# Refining a minibinder against ribosome recycling factor

The target is ribosome recycling factor from *Nocardioides*.

Target sequence: MNDILNGADAKMAKSVEATREDFAAIRAGRAHPSMFAKIMVDYYGTPTPIQQLASFTAAEARVILVAPYDQGAMKNIVQAIRDSDLGVNPADDGKVVRCVFPELTEERRKEYIKVARSKAEDGRVAVRNLRRTAKQNLEKLEKDGEVGKDDVTGAEKRLDGITKKHTDAIDEMLKNKEAELIEV

Starting binder: PSRRERREIEYRTVEELLVILRDVKMAVIFQMEEEGDSDEEIRPYVQEVNRIYAVLMKRKEELENQ

The predicted pose of the binder on its target:
Amino acid sequence: MNDILNGADAKMAKSVEATREDFAAIRAGRAHPSMFAKIMVDYYGTPTPIQQLASFTAAEARVILVAPYDQGAMKNIVQAIRDSDLGVNPADDGKVVRCVFPELTEERRKEYIKVARSKAEDGRVAVRNLRRTAKQNLEKLEKDGEVGKDDVTGAEKRLDGITKKHTDAIDEMLKNKEAELIEV
Amino acid sequence: PSRRERREIEYRTVEELLVILRDVKMAVIFQMEEEGDSDEEIRPYVQEVNRIYAVLMKRKEELENQ
């Protein structure tokens, strides 16, 4: 029974992480250095994560300053940012790159909140489906005579606790994402 | 220490190693540039550092998902 509960817990955690990644893809009004995480820069002919090549400072709510550690990489850093899906036009002053993110319109803000709520519901459904599968596996052990009914009842209570932990995590992530979208 | 505590220690250690890796990489590359090393001489070092970075990032993700 512990294998069933531990397996369900691990799979639910993966669903929560997938939901976290879905939220990261929803652009908020406030700029954050993590938005650059997927940008790869040609550095000595080698695709290199931009965060390995520059420091990032949130100078204002919609402004990120990118300071290359190696000024020789400046051109490639600017080009990689320009070619990315961020939708910014980077401006360098010869030492730092200024990335200004456009303000969200009220209509787009409402759209992103709706998308976030949809993604959170998808994550909660996935967690509930995993609970259902684990419950069926526990009840099969009882039916096959491998465990007693009291043991199954106890395991199902633990399963409900595990499920609540992960749905609460999704609910908290949604609350934080909605606040982030409303703030700016 | 508990399994959870060891995992938390390991996570912080991986984050510190990522910072150290970046700092060492930049120091070595600056030295190679100052000594006049060619792009062809520097590229294998960048490739190896990127490989190590990927290993650390994979471990970091594993720890986040546990």

The structures and binding effects described here, however plausible, are computed predictions rather than measurements.

## Lys25Met

Lys25, on the binder's first helix, lies against the target's Gln52 and hydrogen-bonds to its side chain and backbone. The binder bearing Lys25Met is predicted to outperform the starting design, and it becomes the baseline, the design that later mutants build on until one beats it.

Met25 rests on Gln52 without the hydrogen bonds, and the binder's Met26 gains contact with target Tyr43 and Leu53. Closer nonpolar packing seems to be worth more here than the lysine's polar bonds.

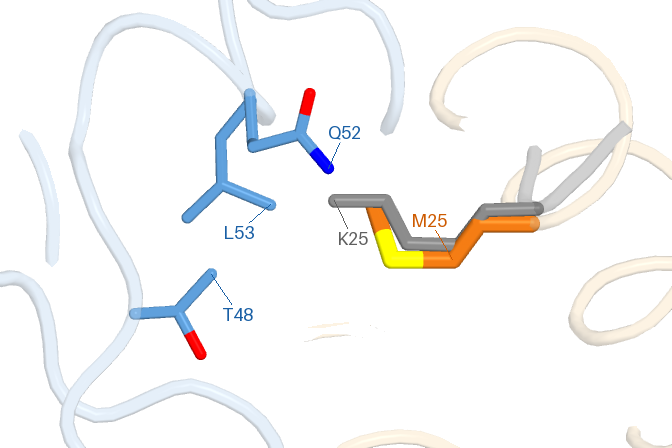
Lys25Met beside target Thr48, Gln52 and Leu53, with the old side chain in gray, the new one in orange and the target's residues in blue. Each close-up shows one of several predicted models, with close polar atoms joined by dashes; some don't hold up in repeat predictions, and the text doesn't count them.

## Asn50Met

Asn50, on the binder's second helix, sits against target Thr48 and hydrogen-bonds to it and to the backbone of Pro47. With Asn50Met in place, predicted binding is about the same as for the baseline, so asparagine stays.

Met50 lies along target Thr46, Thr48 and Pro49, while binder Met26 loses target Leu53 and binder Ile29 loses target Tyr44. The new packing may just offset these losses and the missing hydrogen bonds.

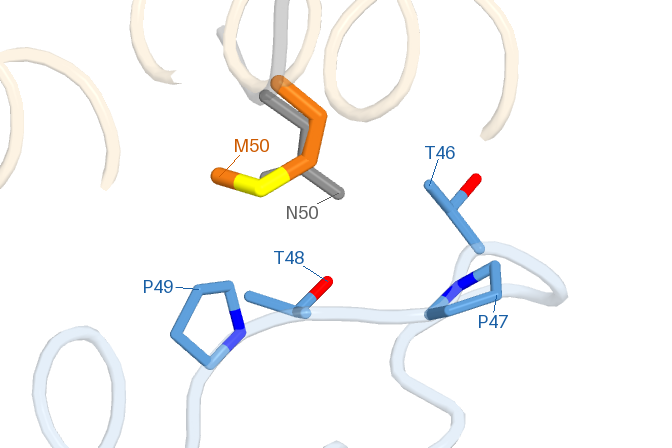
Asn50Met with target Thr46, Pro47, Thr48 and Pro49.

## Asp39Pro and Arg43Pro

Both binder residues meet target Tyr44, Asp39 through packing and Arg43 through a hydrogen bond to its backbone. Set against the baseline, this mutant is predicted to fall far short.

It cannot be placed reliably on the target. Proline lacks the amide hydrogen that helices depend on, so one or both changes may distort the second helix.

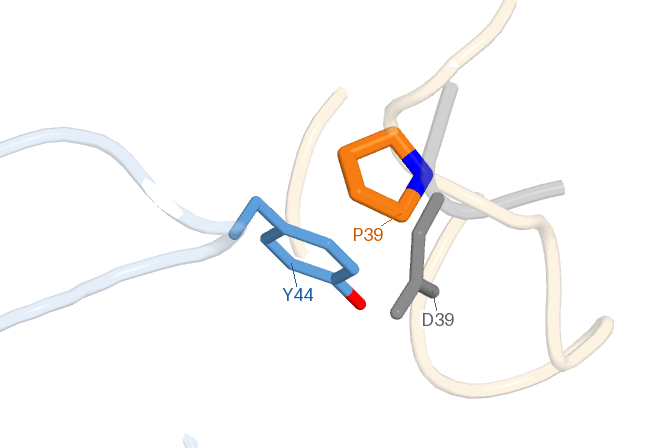
Asp39Pro near target Tyr44, with the mutant laid onto the baseline's pose.

## Leu18Phe and Arg22Lys

Binder Leu18 only grazes target Gln52, whereas Arg22 lies against target Gln52 and Tyr69 and hydrogen-bonds to the tyrosine. If both changes are applied, binding is expected to drop sharply.

Phe18 finds no lasting contact, Lys22 keeps only the packing with Tyr69, and binder Met26 loses target Leu53. Lysine may be a poor substitute for arginine's broad hydrogen-bonding tip, though the phenylalanine could share the blame.

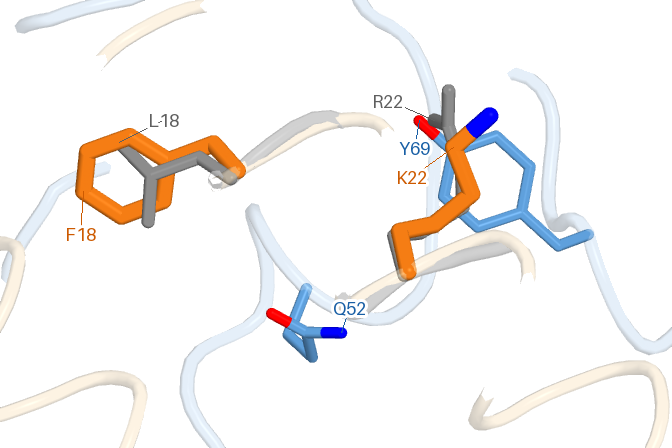
Arg22Lys and Leu18Phe near target Gln52 and Tyr69, with the old binder laid onto the new pose.

## Leu21Tyr and Glu33Gln

Binder Leu21 brushes target Gln52. Glu33 leans on and hydrogen-bonds to target Tyr44, close to the like charge of target Asp70. The paired substitution greatly reduces predicted affinity.

No dependable bound arrangement emerges, so contacts cannot explain the loss. Removing a charge repulsion would normally help, which casts suspicion on the bulky Tyr21, but neither change is tested alone.

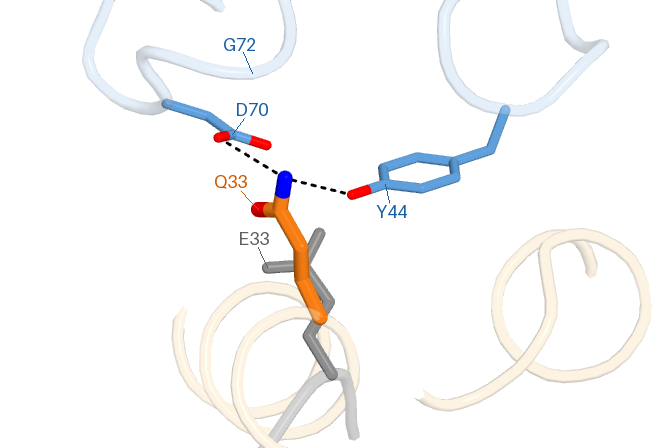
Glu33Gln with target Tyr44, Asp70 and Gly72.

## Met26Tyr and Ile29Tyr

Binder Met26 nestles against target Tyr43, Leu53 and Tyr69, and binder Ile29 against target Tyr43 and Tyr44. The mutant bearing both tyrosines is predicted to underperform the baseline.

Tyr26 keeps Tyr43 and Tyr69, reaches target Asp70 and hydrogen-bonds to the backbone of target Gln52, but gives up Leu53. Tyr29 touches only Tyr43. The rings probably fit this patch less well than the aliphatic side chains, despite the added hydrogen bonding.

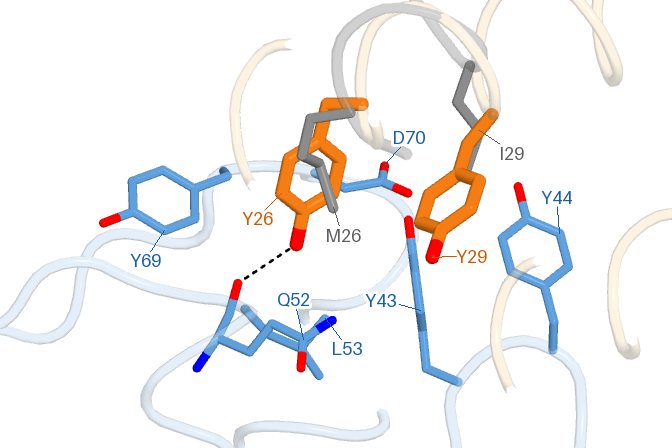
Met26Tyr and Ile29Tyr among target Tyr43, Tyr44, Gln52, Leu53, Tyr69 and Asp70.

## Asn50Ser

This change shortens binder Asn50, which hydrogen-bonds to the target strand at Pro47 and Thr48. With serine in place, modelled binding is weaker than for the baseline.

Ser50 hardly reaches the target. Methionine also gives up the hydrogen bonds but supplies packing in exchange, whereas serine appears too short to provide either.

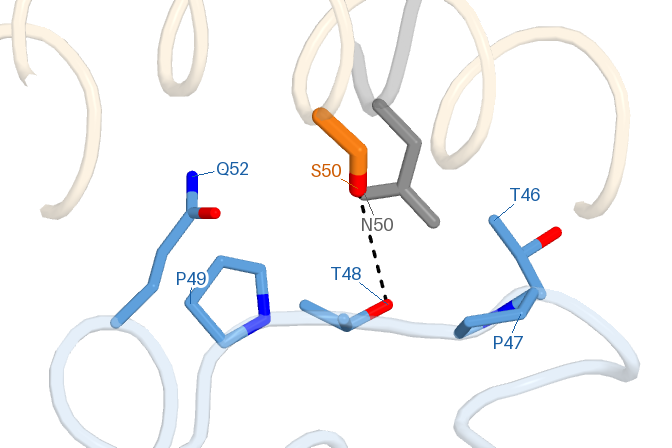
Asn50Ser with target Thr46, Pro47, Thr48, Pro49 and Gln52.

## Ile29Phe and Tyr53Leu

Binder Ile29 contacts target Tyr43 and Tyr44, while binder Tyr53 rests on target Pro49 and Gln52. In predicted binding, this mutant stands far below the baseline.

Its position on the target is uncertain. Crowding by Phe29 and the loss of the Tyr53 ring are both plausible causes, and they cannot be separated here.

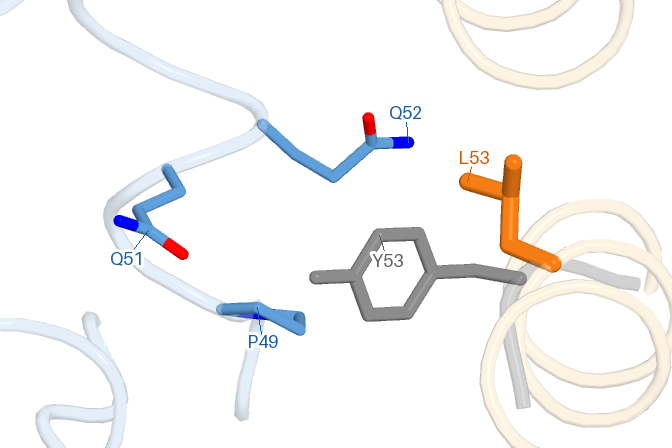
Tyr53Leu near target Pro49, Gln51 and Gln52, with the mutant laid onto the baseline's pose.

## Leu21Phe and Phe30Gln

Binder Leu21 makes glancing contact with target Gln52, and binder Phe30 lies against target Asp70. If both are replaced, binding is expected to go down.

Neither new side chain holds a steady contact. Binder Asn50 gains a hydrogen bond to Gln52, but the binder's Arg22, Met26 and Tyr53 lose packing with target Gln52, Tyr43 and Pro49, respectively. The pair seems to loosen the interface well beyond the changed positions.

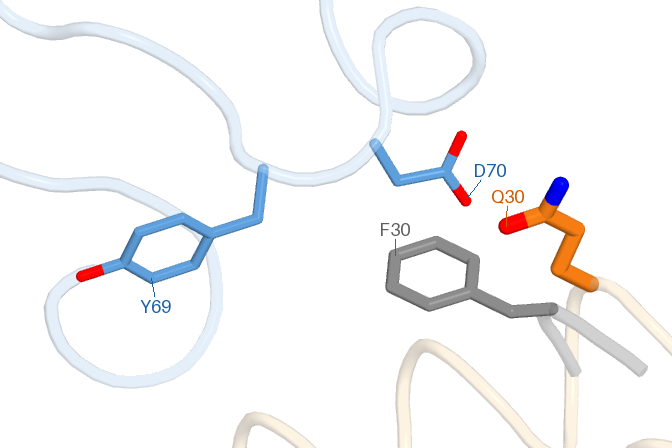
Phe30Gln with target Tyr69 and Asp70.

## Leu21Lys and Asn50Leu

Binder Leu21 sits at the fringe of target Gln52, while binder Asn50 hydrogen-bonds to target Pro47 and Thr48. Together the substitutions severely reduce computed affinity.

The mutant has no trustworthy bound structure. Leucine cannot make asparagine's side-chain hydrogen bonds, but neither can the tolerated methionine, so its branched shape or the new Lys21 may be responsible.

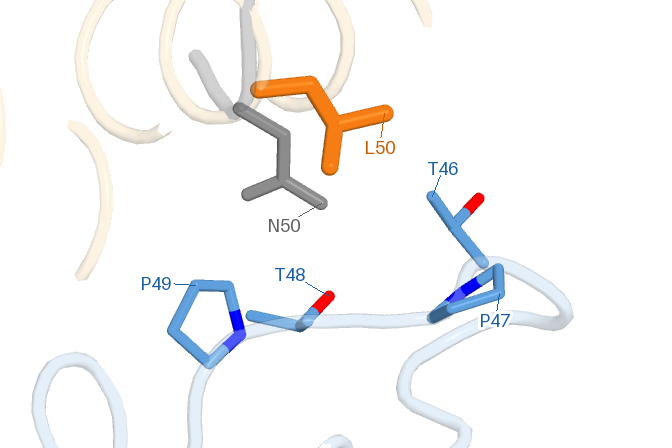
Asn50Leu near target Thr46 through Pro49, with the mutant laid onto the baseline's pose.

## Ile29Leu

Binder Ile29, which spans target Tyr43 and Tyr44, is exchanged for its isomer. The binder bearing Ile29Leu is predicted to do worse than the baseline.

Leu29 retains only Tyr43. Binder Arg22 loses target Gln52 and binder Met26 loses Tyr43, although binder Asn50 gains a hydrogen bond to Gln52. With size unchanged, shape is the likely cause: isoleucine branches at the beta carbon, next to the backbone, and leucine farther out.

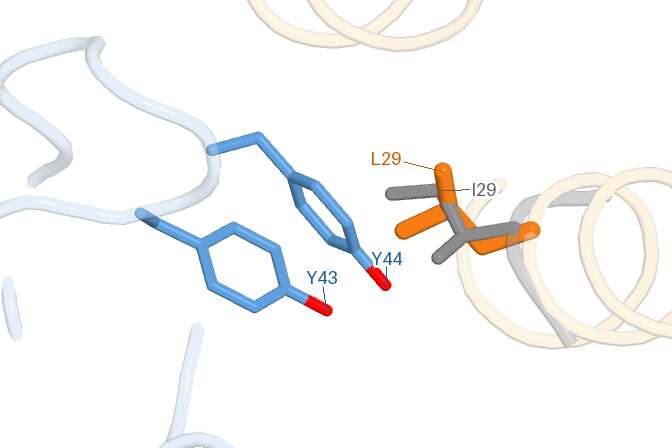
Ile29Leu with target Tyr43 and Tyr44.

## Phe30Asp and Asn50Phe

Binder Phe30 contacts target Asp70, and binder Asn50 bonds to target Pro47 and Thr48. Compared with the baseline, the mutant is predicted to bind much more weakly.

No convincing complex results. Asp30 would put a negative charge near Asp70, and Phe50 would press a rigid ring against the strand, so either might account for the loss.

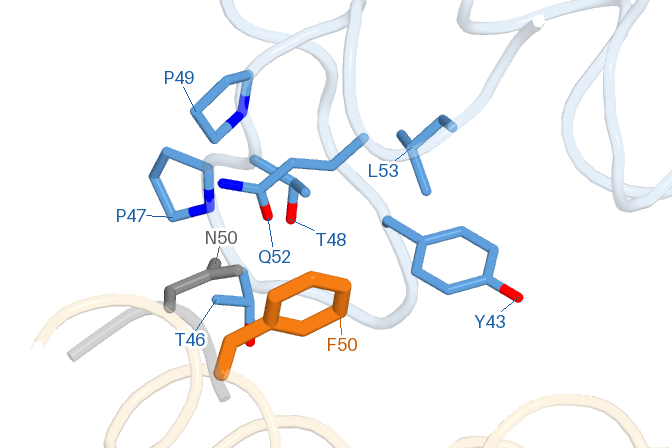
Asn50Phe with target Tyr43, Thr46 through Pro49, Gln52 and Leu53.

## Ile29Val and Glu33Arg

Binder Ile29 touches target Tyr43 and Tyr44, and binder Glu33 hydrogen-bonds to Tyr44 while sitting near the target's negative Asp70. Set against the baseline, this mutant comes out ahead in predicted binding, and both changes carry forward.

Val29 rests on Tyr44. Arg33 keeps a hydrogen bond to that tyrosine and forms a salt bridge with Asp70. Turning repulsion into attraction is an appealing explanation, and valine preserves beta branching, but the gain belongs to the pair.

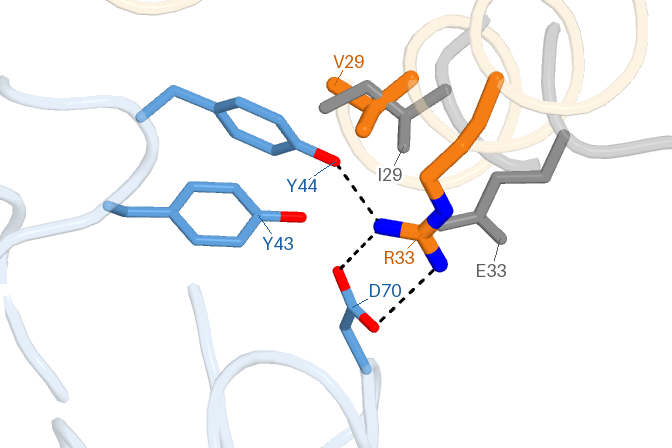
Glu33Arg and Ile29Val with target Tyr43, Tyr44 and Asp70.

## Arg33Pro

The binder's new Arg33 links target Tyr44 and Asp70. If proline takes its place, binding is expected to decline.

Pro33 has no stable target contact. Nearby packing shifts: binder Met25 and Val29 pick up target Tyr43 as binder Met26 loses it, and binder Arg22 and Met25 leave target Gln52. This fits a useful role for arginine, though proline may also disturb the helix.

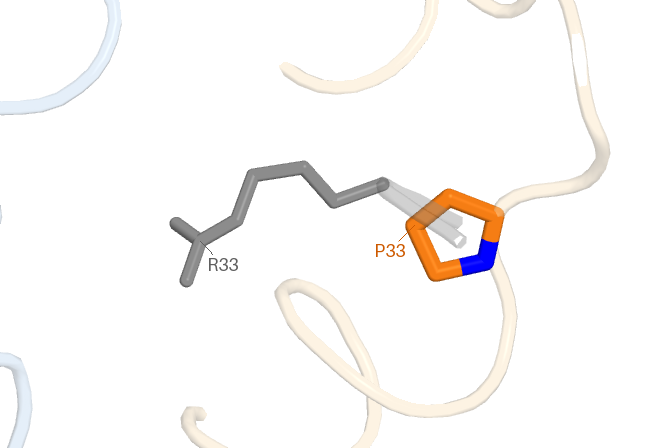
Arg33Pro, with the old binder laid onto the new pose and no target residue close enough to draw.

## Leu21Phe and Ile42Thr

Binder Leu21 skims target Gln52, and binder Ile42 presses on target Tyr44. The double substitution lowers predicted affinity by a wide margin.

Phe21 again finds no steady partner, and Thr42 scarcely reaches Tyr44. Some contacts form elsewhere, but the losses include binder Arg43's hydrogen bond to the Tyr44 backbone and binder Phe30's packing with target Asp70. A looser hold on the Tyr44 loop may contribute, as may the ring at position 21.

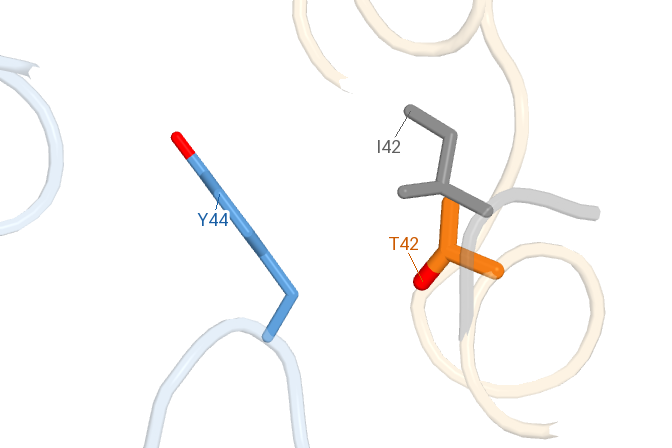
Ile42Thr with target Tyr44.

## Leu21Asn

Binder Leu21, in marginal contact with target Gln52, becomes a polar residue of similar size. The binder bearing Leu21Asn is predicted to perform like the baseline, which stays as it is.

Asn21 touches Gln52 just as lightly, suggesting that leucine's hydrophobicity adds little here.

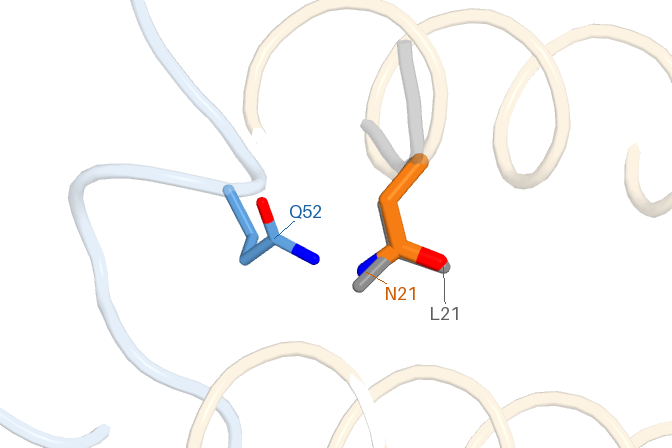
Leu21Asn with target Gln52.

## Leu21Asn and Val49Ala

The same change now comes with a trimming of binder Val49, which also only grazes target Gln52. With both in place, predicted binding is stronger, and this mutant becomes the baseline.

Asn21 and Ala49 remain at the edge of Gln52, but binder Tyr53 gains a hydrogen bond to target Gln51. Because Leu21Asn alone is neutral, Val49Ala appears to make the difference, at least alongside Asn21. The smaller side chain may let the second helix settle into a better position.

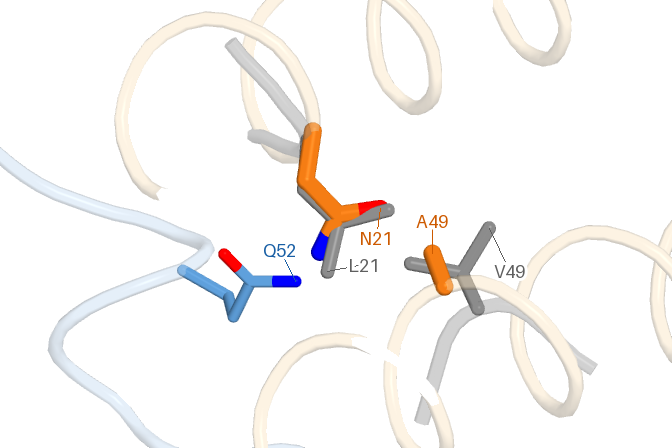
Leu21Asn and Val49Ala with target Gln52.

## Asn21Arg

Binder Asn21, barely in reach of target Gln52, becomes long and positively charged. Against the baseline, this mutant's predicted binding is far poorer.

It cannot be positioned with confidence, so contacts offer no explanation. Still, this single change shows that a peripheral position can matter, and suggests that bulk or positive charge there also hurts the earlier mutants carrying Tyr21, Phe21 or Lys21.

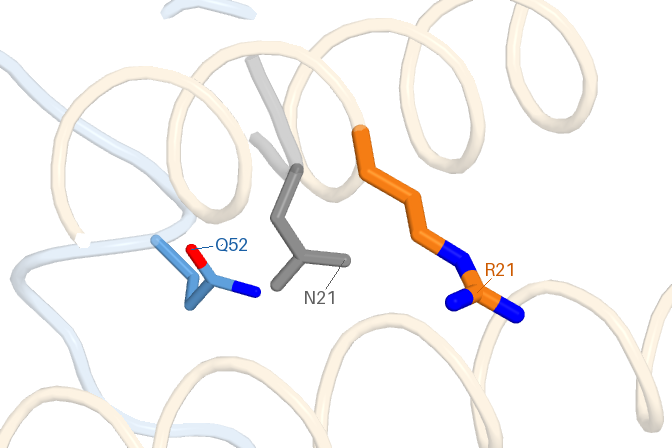
Asn21Arg near target Gln52, with the mutant laid onto the baseline's pose.

## The resulting design

The best design carries Leu21Asn, Lys25Met, Ile29Val, Glu33Arg and Val49Ala. It is predicted to bind far better than the starting binder, and its interface is modelled with confidence.

Final binder: PSRRERREIEYRTVEELLVINRDVMMAVVFQMREEGDSDEEIRPYVQEANRIYAVLMKRKEELENQ

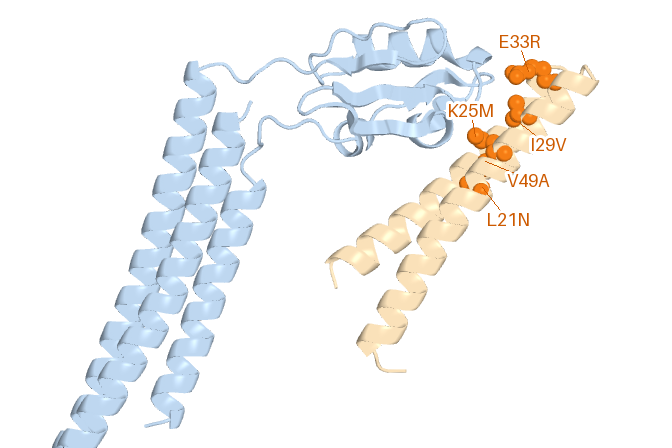
The whole final complex, with the target in pale blue, the binder in pale orange and the side chains that differ from the start as orange spheres.

## What this target wants from a binder

On the binder's first helix, the predictions favor nonpolar side chains of particular shapes. Met25 lies on target Gln52, and Met26 fits among target Tyr43, Leu53 and Tyr69. Position 29 suits a beta-branched valine or isoleucine against target Tyr43 and Tyr44. Arginines flank this patch: binder Arg22 hydrogen-bonds to target Tyr69, and binder Arg33 engages target Tyr44 and Asp70, the latter also contacted by binder Phe30.

On the second helix, the favored design keeps binder Asp39, Ile42, Arg43 and Val46 around target Tyr44, and binder Gln47 on target Thr46. Position 50 needs to reach the target strand around Thr48, through asparagine's hydrogen bonds or methionine's packing. A small alanine is favored at 49, with binder Tyr53 meeting target Pro49, Gln51 and Gln52.

The predictions argue most directly against arginine at binder position 21, leucine at 29, proline at 33 and serine at 50. Paired changes give less certain warnings against aromatic rings at 21, 26, 29 and 50, lysine at 21, prolines in the second helix, and replacing the binder's Arg22, Phe30, Ile42 or Tyr53.